A binder for this site on the DUF4166 domain-containing protein from Sphingobacterium has to cover two kinds of surface at once. The target's helices present a greasy patch of phenylalanine, valine, leucine, alanine and glycine, bordered by glutamines and positively charged arginines and lysines. Nonpolar side chains must fit the patch without leaving the polar groups around it stranded, cut off from both water and a partner.

Target sequence: MANKTISPAQQRVRAAFKVGQAFLAPLHGLIKKGFAETARRKRSLPAGLALGYTLQVAIKHEAKGPVVDPSLVRLSDGSLPGVYMPELRRYADRIELTHDSDNAALFGEDDRLTLCAYQVDKGYAFVNEQIWQRREGKVIVPIPEGFRDDGFHLYLLVSNRNGLKYSRSNYLGYSTK

The starting design was a 63-residue minibinder that laid two helices against the site: MKITITSKSGRKIEGVFDGPDPPDEAVIDYFLDKIQKVDDPLSERDYLQAAIAVYGRMMAARQ

Each mutant was compared with the template, meaning the best design up to that point. All structures and all effects on binding were computed, and none was measured.

## Mutant 1: I28->V

I28, in the binder's first helix, rested against the target's F17. Shortening it by one carbon was expected to help binding greatly, and this mutant became the template.

V28 still lay against F17. Elsewhere, the binder's D24 reached the target's Q21, its L32 backbone hydrogen-bonded to the target's Q10, and its Q36 bonded to the backbone of the target's S7. Binder E44 lost touch with target A9, and binder R57 eased away from target L45. The smaller side chain probably let the first helix settle more snugly while keeping a nonpolar face toward the ring.

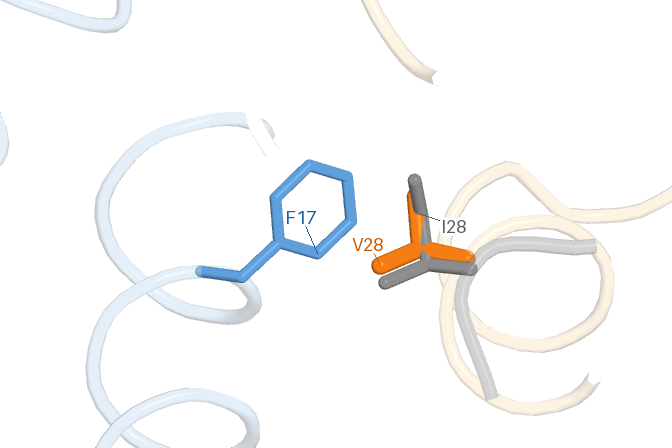
I28->V beside the target's F17, with the old side chain in gray, the new one in orange and target residues in blue. These views use one predicted model apiece and draw its polar contacts as dashes; the text counts only contacts that most of the models share.

## Mutant 2: D33->Q

The binder's D33, also in the first helix, only grazed the target's Q10 and R14. A neutral glutamine there was expected to hurt badly, so the template stayed.

Q33 found no lasting partner. Despite a few new contacts elsewhere, the binder's D24 and E25 came off the target's F17, and D24 also left Q21. A negative charge near the target's R14 may have been useful even without close contact.

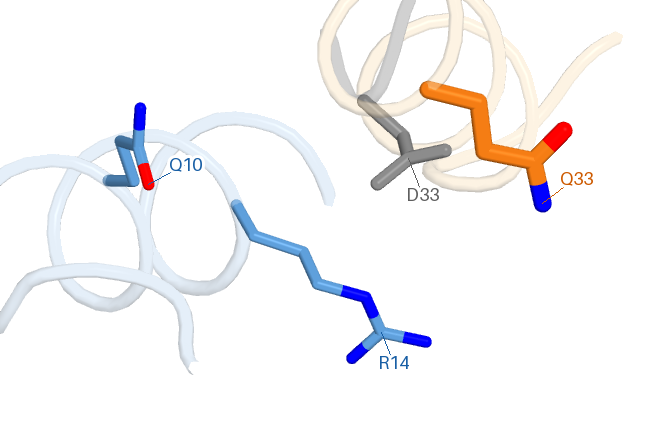
D33->Q with the target's Q10 and R14.

## Mutant 3: R57->H

In the binder's second helix, R57 brushed the target's L45. The prediction for histidine was that it would hurt considerably, and it was dropped.

H57 actually sat more firmly against L45, but the binder's D24 and E25 again lost the target's F17. Histidine is shorter, mostly uncharged and less comfortable in a helix, so the position may prefer a long, positive side chain. The local contacts did not explain the loss.

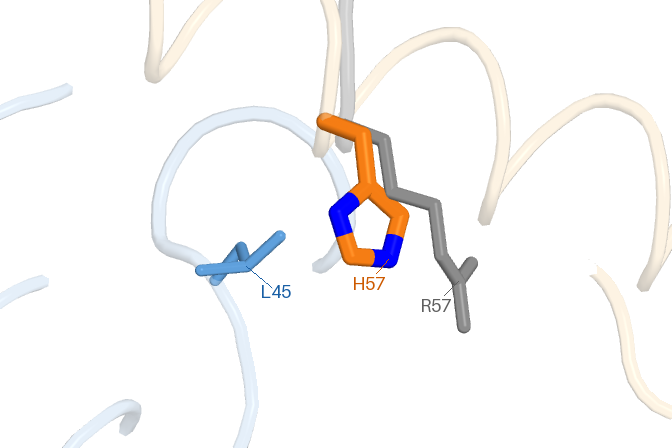
R57->H next to the target's L45.

## Mutant 4: Q63->M

Q63, the binder's last residue, made only glancing contact with the target's K32 in the template. Methionine was expected to hurt by a wide margin and was not kept.

M63 was just as loosely engaged with K32. The second helix picked up some contacts, while the binder's D24 and E25 slipped off the target's F17. A greasy side chain is a poor partner for a lysine's charged tip, but so slight a contact hardly accounted for the size of the effect.

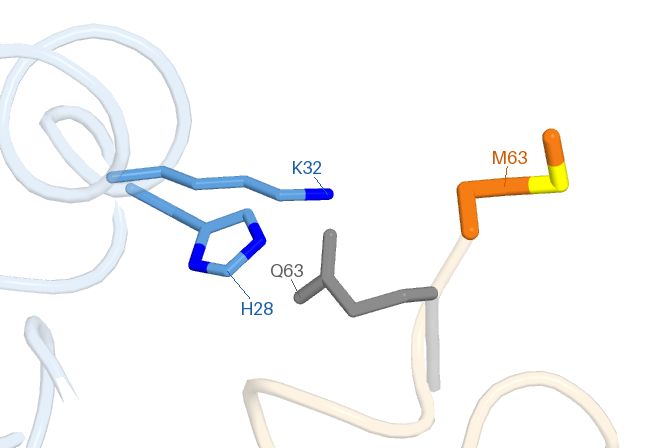
Q63->M with the target's H28 and K32.

## Mutant 5: M59->K

The binder's M59, late in the second helix, lay against the target's H28 and A47. Lysine was expected to make little difference to binding, and the template kept its methionine.

K59 touched the same two residues, although the contact from binder D24 to target Q21 and the bond from binder Q36 to target S7 disappeared. Lysine's hydrocarbon stem could plausibly stand in for methionine while its charge stayed in water.

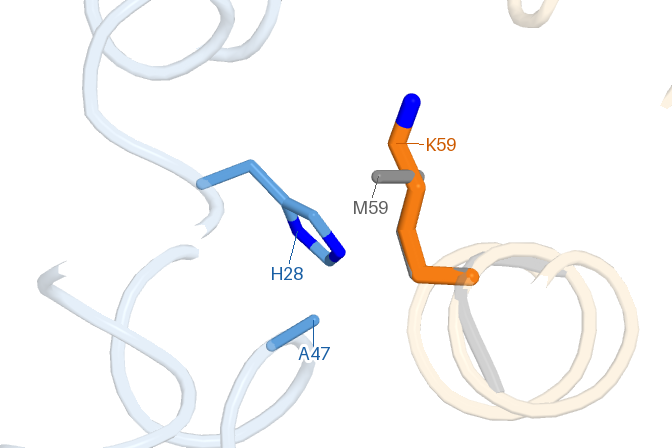
M59->K against the target's H28 and A47.

## Mutant 6: E44->M

E44, in the binder's second helix, packed against the target's R12 and formed a salt bridge with it. This change was expected to hurt severely and was set aside.

The binder shifted on the target. M44 now touched the target's Q10 instead of R12, the binder's L32 moved onto the target's R14 and F17, and its D24 and E25 left F17. The charge pair had probably helped hold the binder in register, which a neutral methionine could not do.

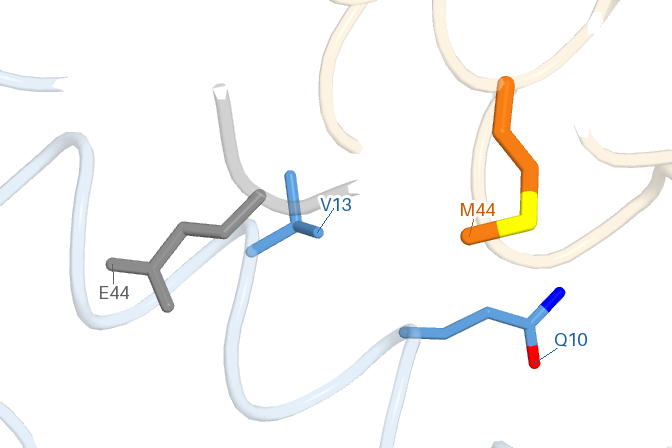
E44->M with the target's Q10 and V13, the old binder laid onto the new pose.

## Mutant 7: A60->W

Near the end of the binder's second helix, the small A60 nestled against L45 in a target loop. Tryptophan was expected to hurt a great deal, leaving the template as it was.

W60 still touched L45, but the backbone hydrogen bonds from binder D29 to target R14 and from binder L32 to target Q10 were lost, as was binder D24's contact with target F17. The bulky ring may have propped up this end and disturbed the seating of the other helix.

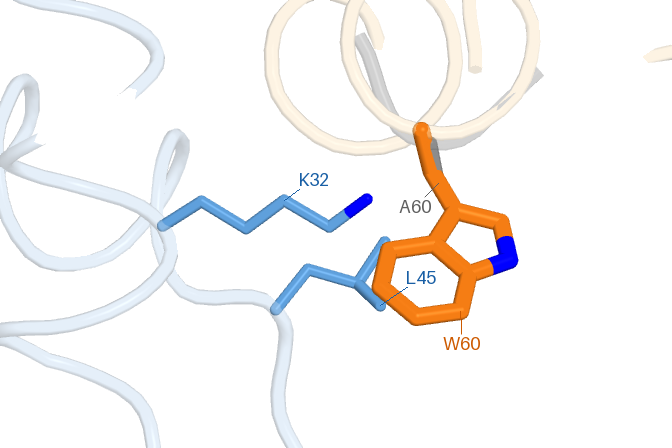
A60->W with the target's K32 and L45.

## Mutant 8: I52->F

The binder's I52, midway along the second helix, covered the target's G48 and G52. Phenylalanine was expected to hurt heavily and was rejected.

No reliable bound structure emerged, so its contacts could not be read. Glycines leave a shallow hollow on a helix with backbone for a floor. Isoleucine apparently fitted that hollow, whereas a larger, rigid ring may have held the two proteins apart.

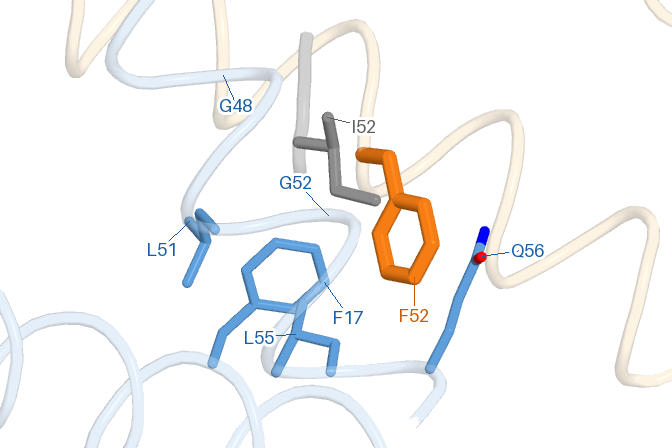
I52->F with the target's F17, G48, L51, G52, L55 and Q56.

## Mutant 9: V28->T

The binder's V28 leaned on the target's F17, and threonine offered nearly the same shape with a hydroxyl in place of one methyl. The swap was expected to hurt sharply, so valine remained.

The mutant could not be placed on the target with confidence, which left the reason uncertain. Pressing a hydroxyl against a phenyl ring would cost it its water without supplying a good hydrogen bond. Taken with the isoleucine comparison, this suggested that the position needed to be both compact and nonpolar.

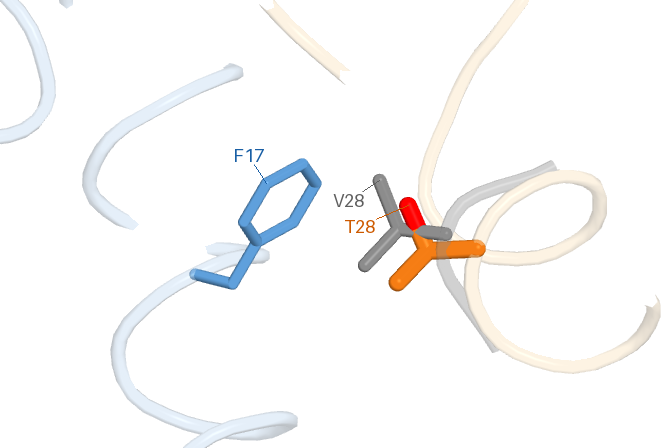
V28->T beside the target's F17.

## Mutant 10: Y55->F

Y55, in the binder's second helix, spanned the target's F17, Q21, A47 and L51. Removing its hydroxyl was expected to hurt substantially, and the change went no further.

F55 retained all of those neighbors, but binder D24 left target Q21 and the backbone bond from binder D29 to target R14 vanished. The hydroxyl may have suited the polar surroundings of Q21. It had shown no hydrogen bond to the target, however, so the contacts left this result largely unexplained.

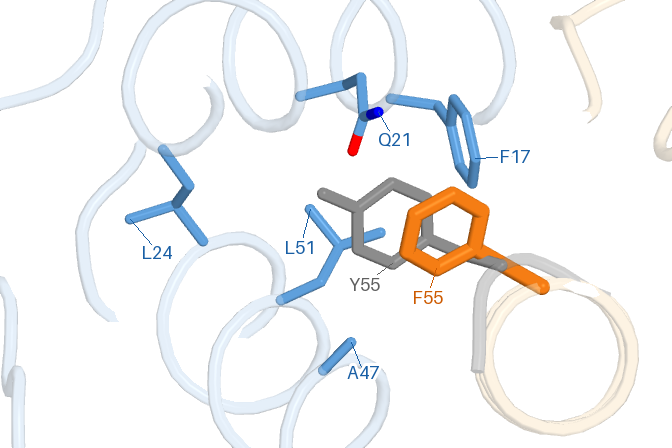
Y55->F with the target's F17, Q21, L24, A47 and L51.

## Mutant 11: Y47->P

The binder's Y47, early in the second helix, lay across the target's A9, Q10 and V13. Proline was expected to hurt greatly and was discarded.

The modelling gave no trustworthy arrangement of the complex. Proline both removes the broad aromatic surface and lacks the backbone NH that a helix uses for hydrogen bonding. Either could have been responsible, and this mutant could not separate them.

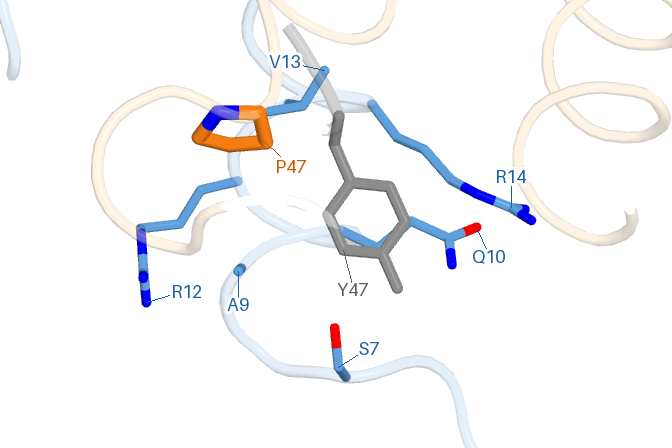
Y47->P laid onto the earlier design's pose, with the target's S7, A9, Q10, R12, V13 and R14.

## Mutant 12: D29->N

D29, in the binder's first helix, engaged the target's R14 through packing, a backbone hydrogen bond and a salt bridge. Its neutral counterpart, asparagine, was expected to help, and the mutant became the new template.

N29 kept the packing and the backbone bond while giving up the salt bridge, so the contacts offered no direct reason for the gain. Exposed salt bridges often contribute little, and an amide is cheaper to strip of water. The change may also have eased repulsion among the binder's nearby acids, D24, E25 and D33.

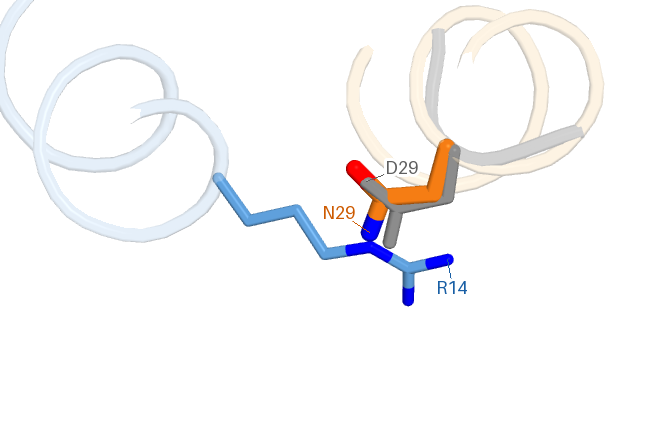
D29->N next to the target's R14.

## Mutant 13: L32->N

The binder's L32 packed against the target's Q10 and hydrogen-bonded to it through the backbone. Asparagine was expected to hurt markedly, and leucine stayed.

N32 made a hydrogen bond to Q10 but no longer packed against it. The binder's V28 moved from the target's F17 to R14, and its E25 lost the target's F17 and K18. Leucine's nonpolar bulk had probably kept the first helix seated in a way that a small polar group could not.

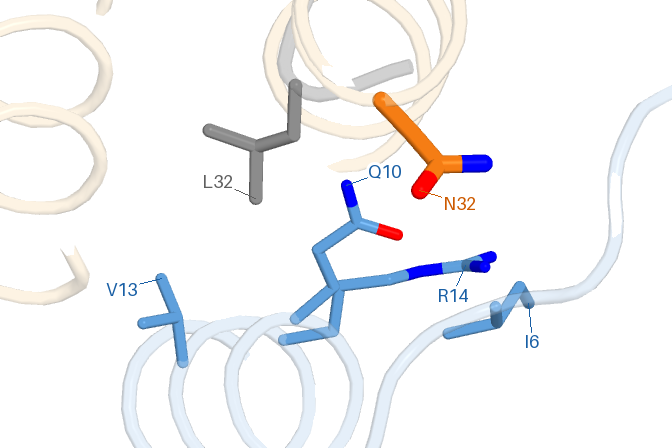
L32->N with the target's I6, Q10, V13 and R14.

## Mutant 14: R57->K

The binder's R57 still only skimmed the target's L45. Lysine was expected neither to help nor to hurt appreciably, and arginine was retained.

K57 skimmed L45 in the same way, with no other contacts altered. Set beside the histidine mutant, this suggested that length, positive charge or helix preference mattered more here than close contact with the target.

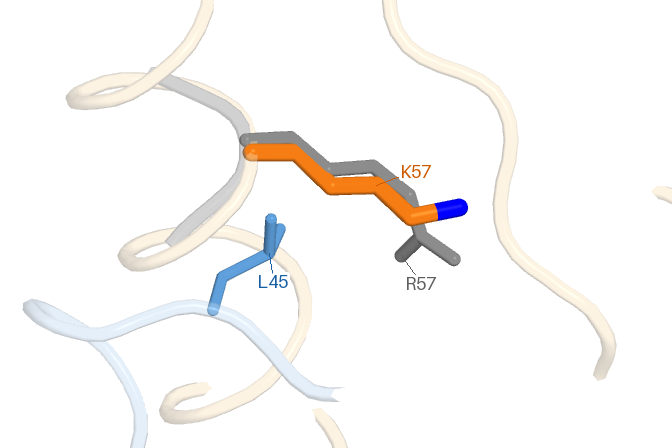
R57->K next to the target's L45.

## Mutant 15: S43->T

S43, in the binder loop leading into the second helix, was just within reach of the target's A9. With threonine, predicted binding was essentially unchanged, and so was the template.

T43 remained at the fringe of A9. Both residues are small and carry a hydroxyl, and the extra methyl presumably had little to press against.

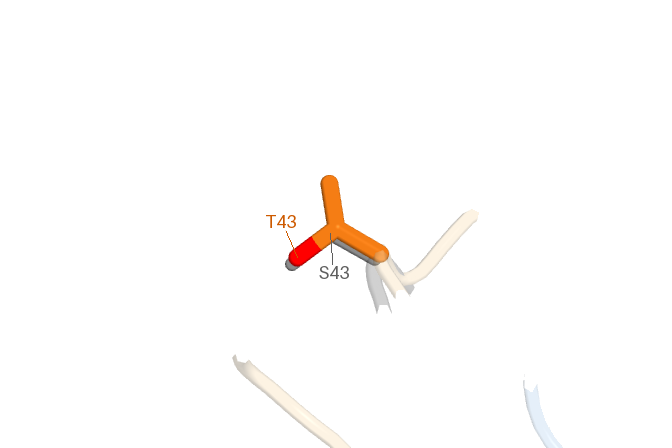
S43->T, with no target residue close enough to be drawn.

## Mutant 16: D33->E

The binder's D33 remained in light contact with the target's Q10 and R14. Lengthening it to glutamate was expected to leave binding about the same, and the change was not adopted.

E33 reached the target's I6 and formed a salt bridge with R14, but the hydrogen bonds from binder N29 to target R14 and from binder Q36 to target S7 were lost. Gains and losses may have cancelled. Glutamate's showing, against that of the similarly sized glutamine on an earlier template, pointed to charge as the useful property here.

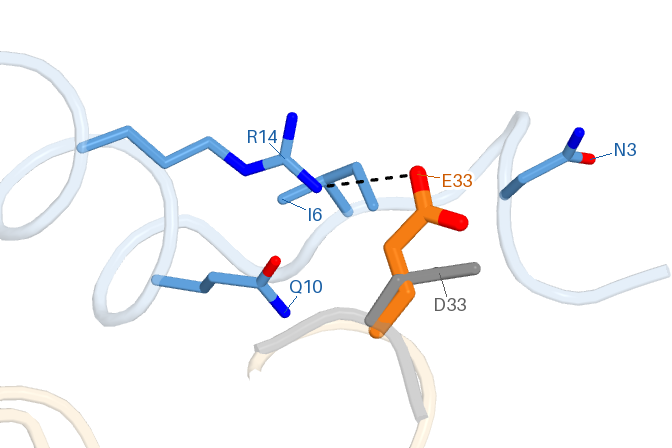
D33->E with the target's N3, I6, Q10 and R14.

## The final design and what the target wants

The best design carried I28->V + D29->N. Its interface was modelled with confidence, and it was predicted to bind far better than the starting design.

Final sequence: MKITITSKSGRKIEGVFDGPDPPDEAVVNYFLDKIQKVDDPLSERDYLQAAIAVYGRMMAARQ

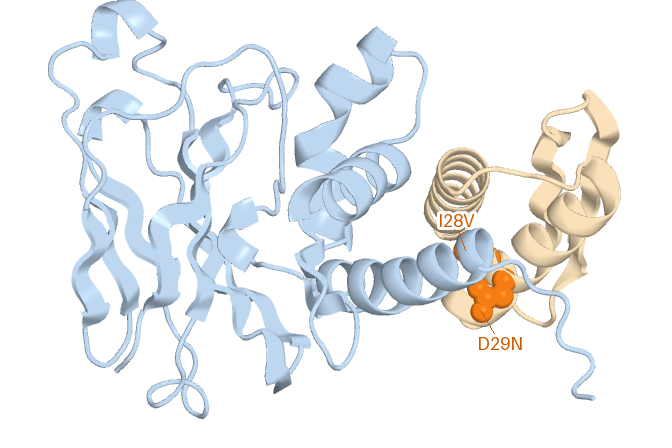
The whole final complex, with the target in pale blue, the binder in pale orange and the side chains that differ from the start as orange spheres.

On the binder's first helix, the predictions favored a compact, nonpolar valine at 28 against the target's F17, a neutral asparagine at 29 against R14, leucine at 32 against Q10, and an acid at 33. The binder's D24 and E25 also touched F17, and its Q36 hydrogen-bonded to the target's T5, S7 and Q10. None of those three was changed, but losing the F17 contacts often accompanied a poor prediction.

On the second helix, they favored glutamate at 44 paired with the target's R12, tyrosine at 47 over A9, Q10 and V13, isoleucine at 52 over the glycines, tyrosine at 55 between F17 and L51, and a small alanine at 60 against L45. The binder's L48, on the target's L55 and Q56, went untested. There was some freedom at binder positions 43 (serine or threonine), 57 (arginine or lysine) and 59 (methionine or lysine).

The predictions argued against large rings at binder positions 52 and 60, polar replacements at 28 and 32, proline at 47, and loss of the charge at 33 or 44 or the hydroxyl at 55. Histidine at 57 and methionine at 63 also fared poorly, despite their marginal location. Overall, they favored close fit and matched polarity over added bulk or additional salt bridges.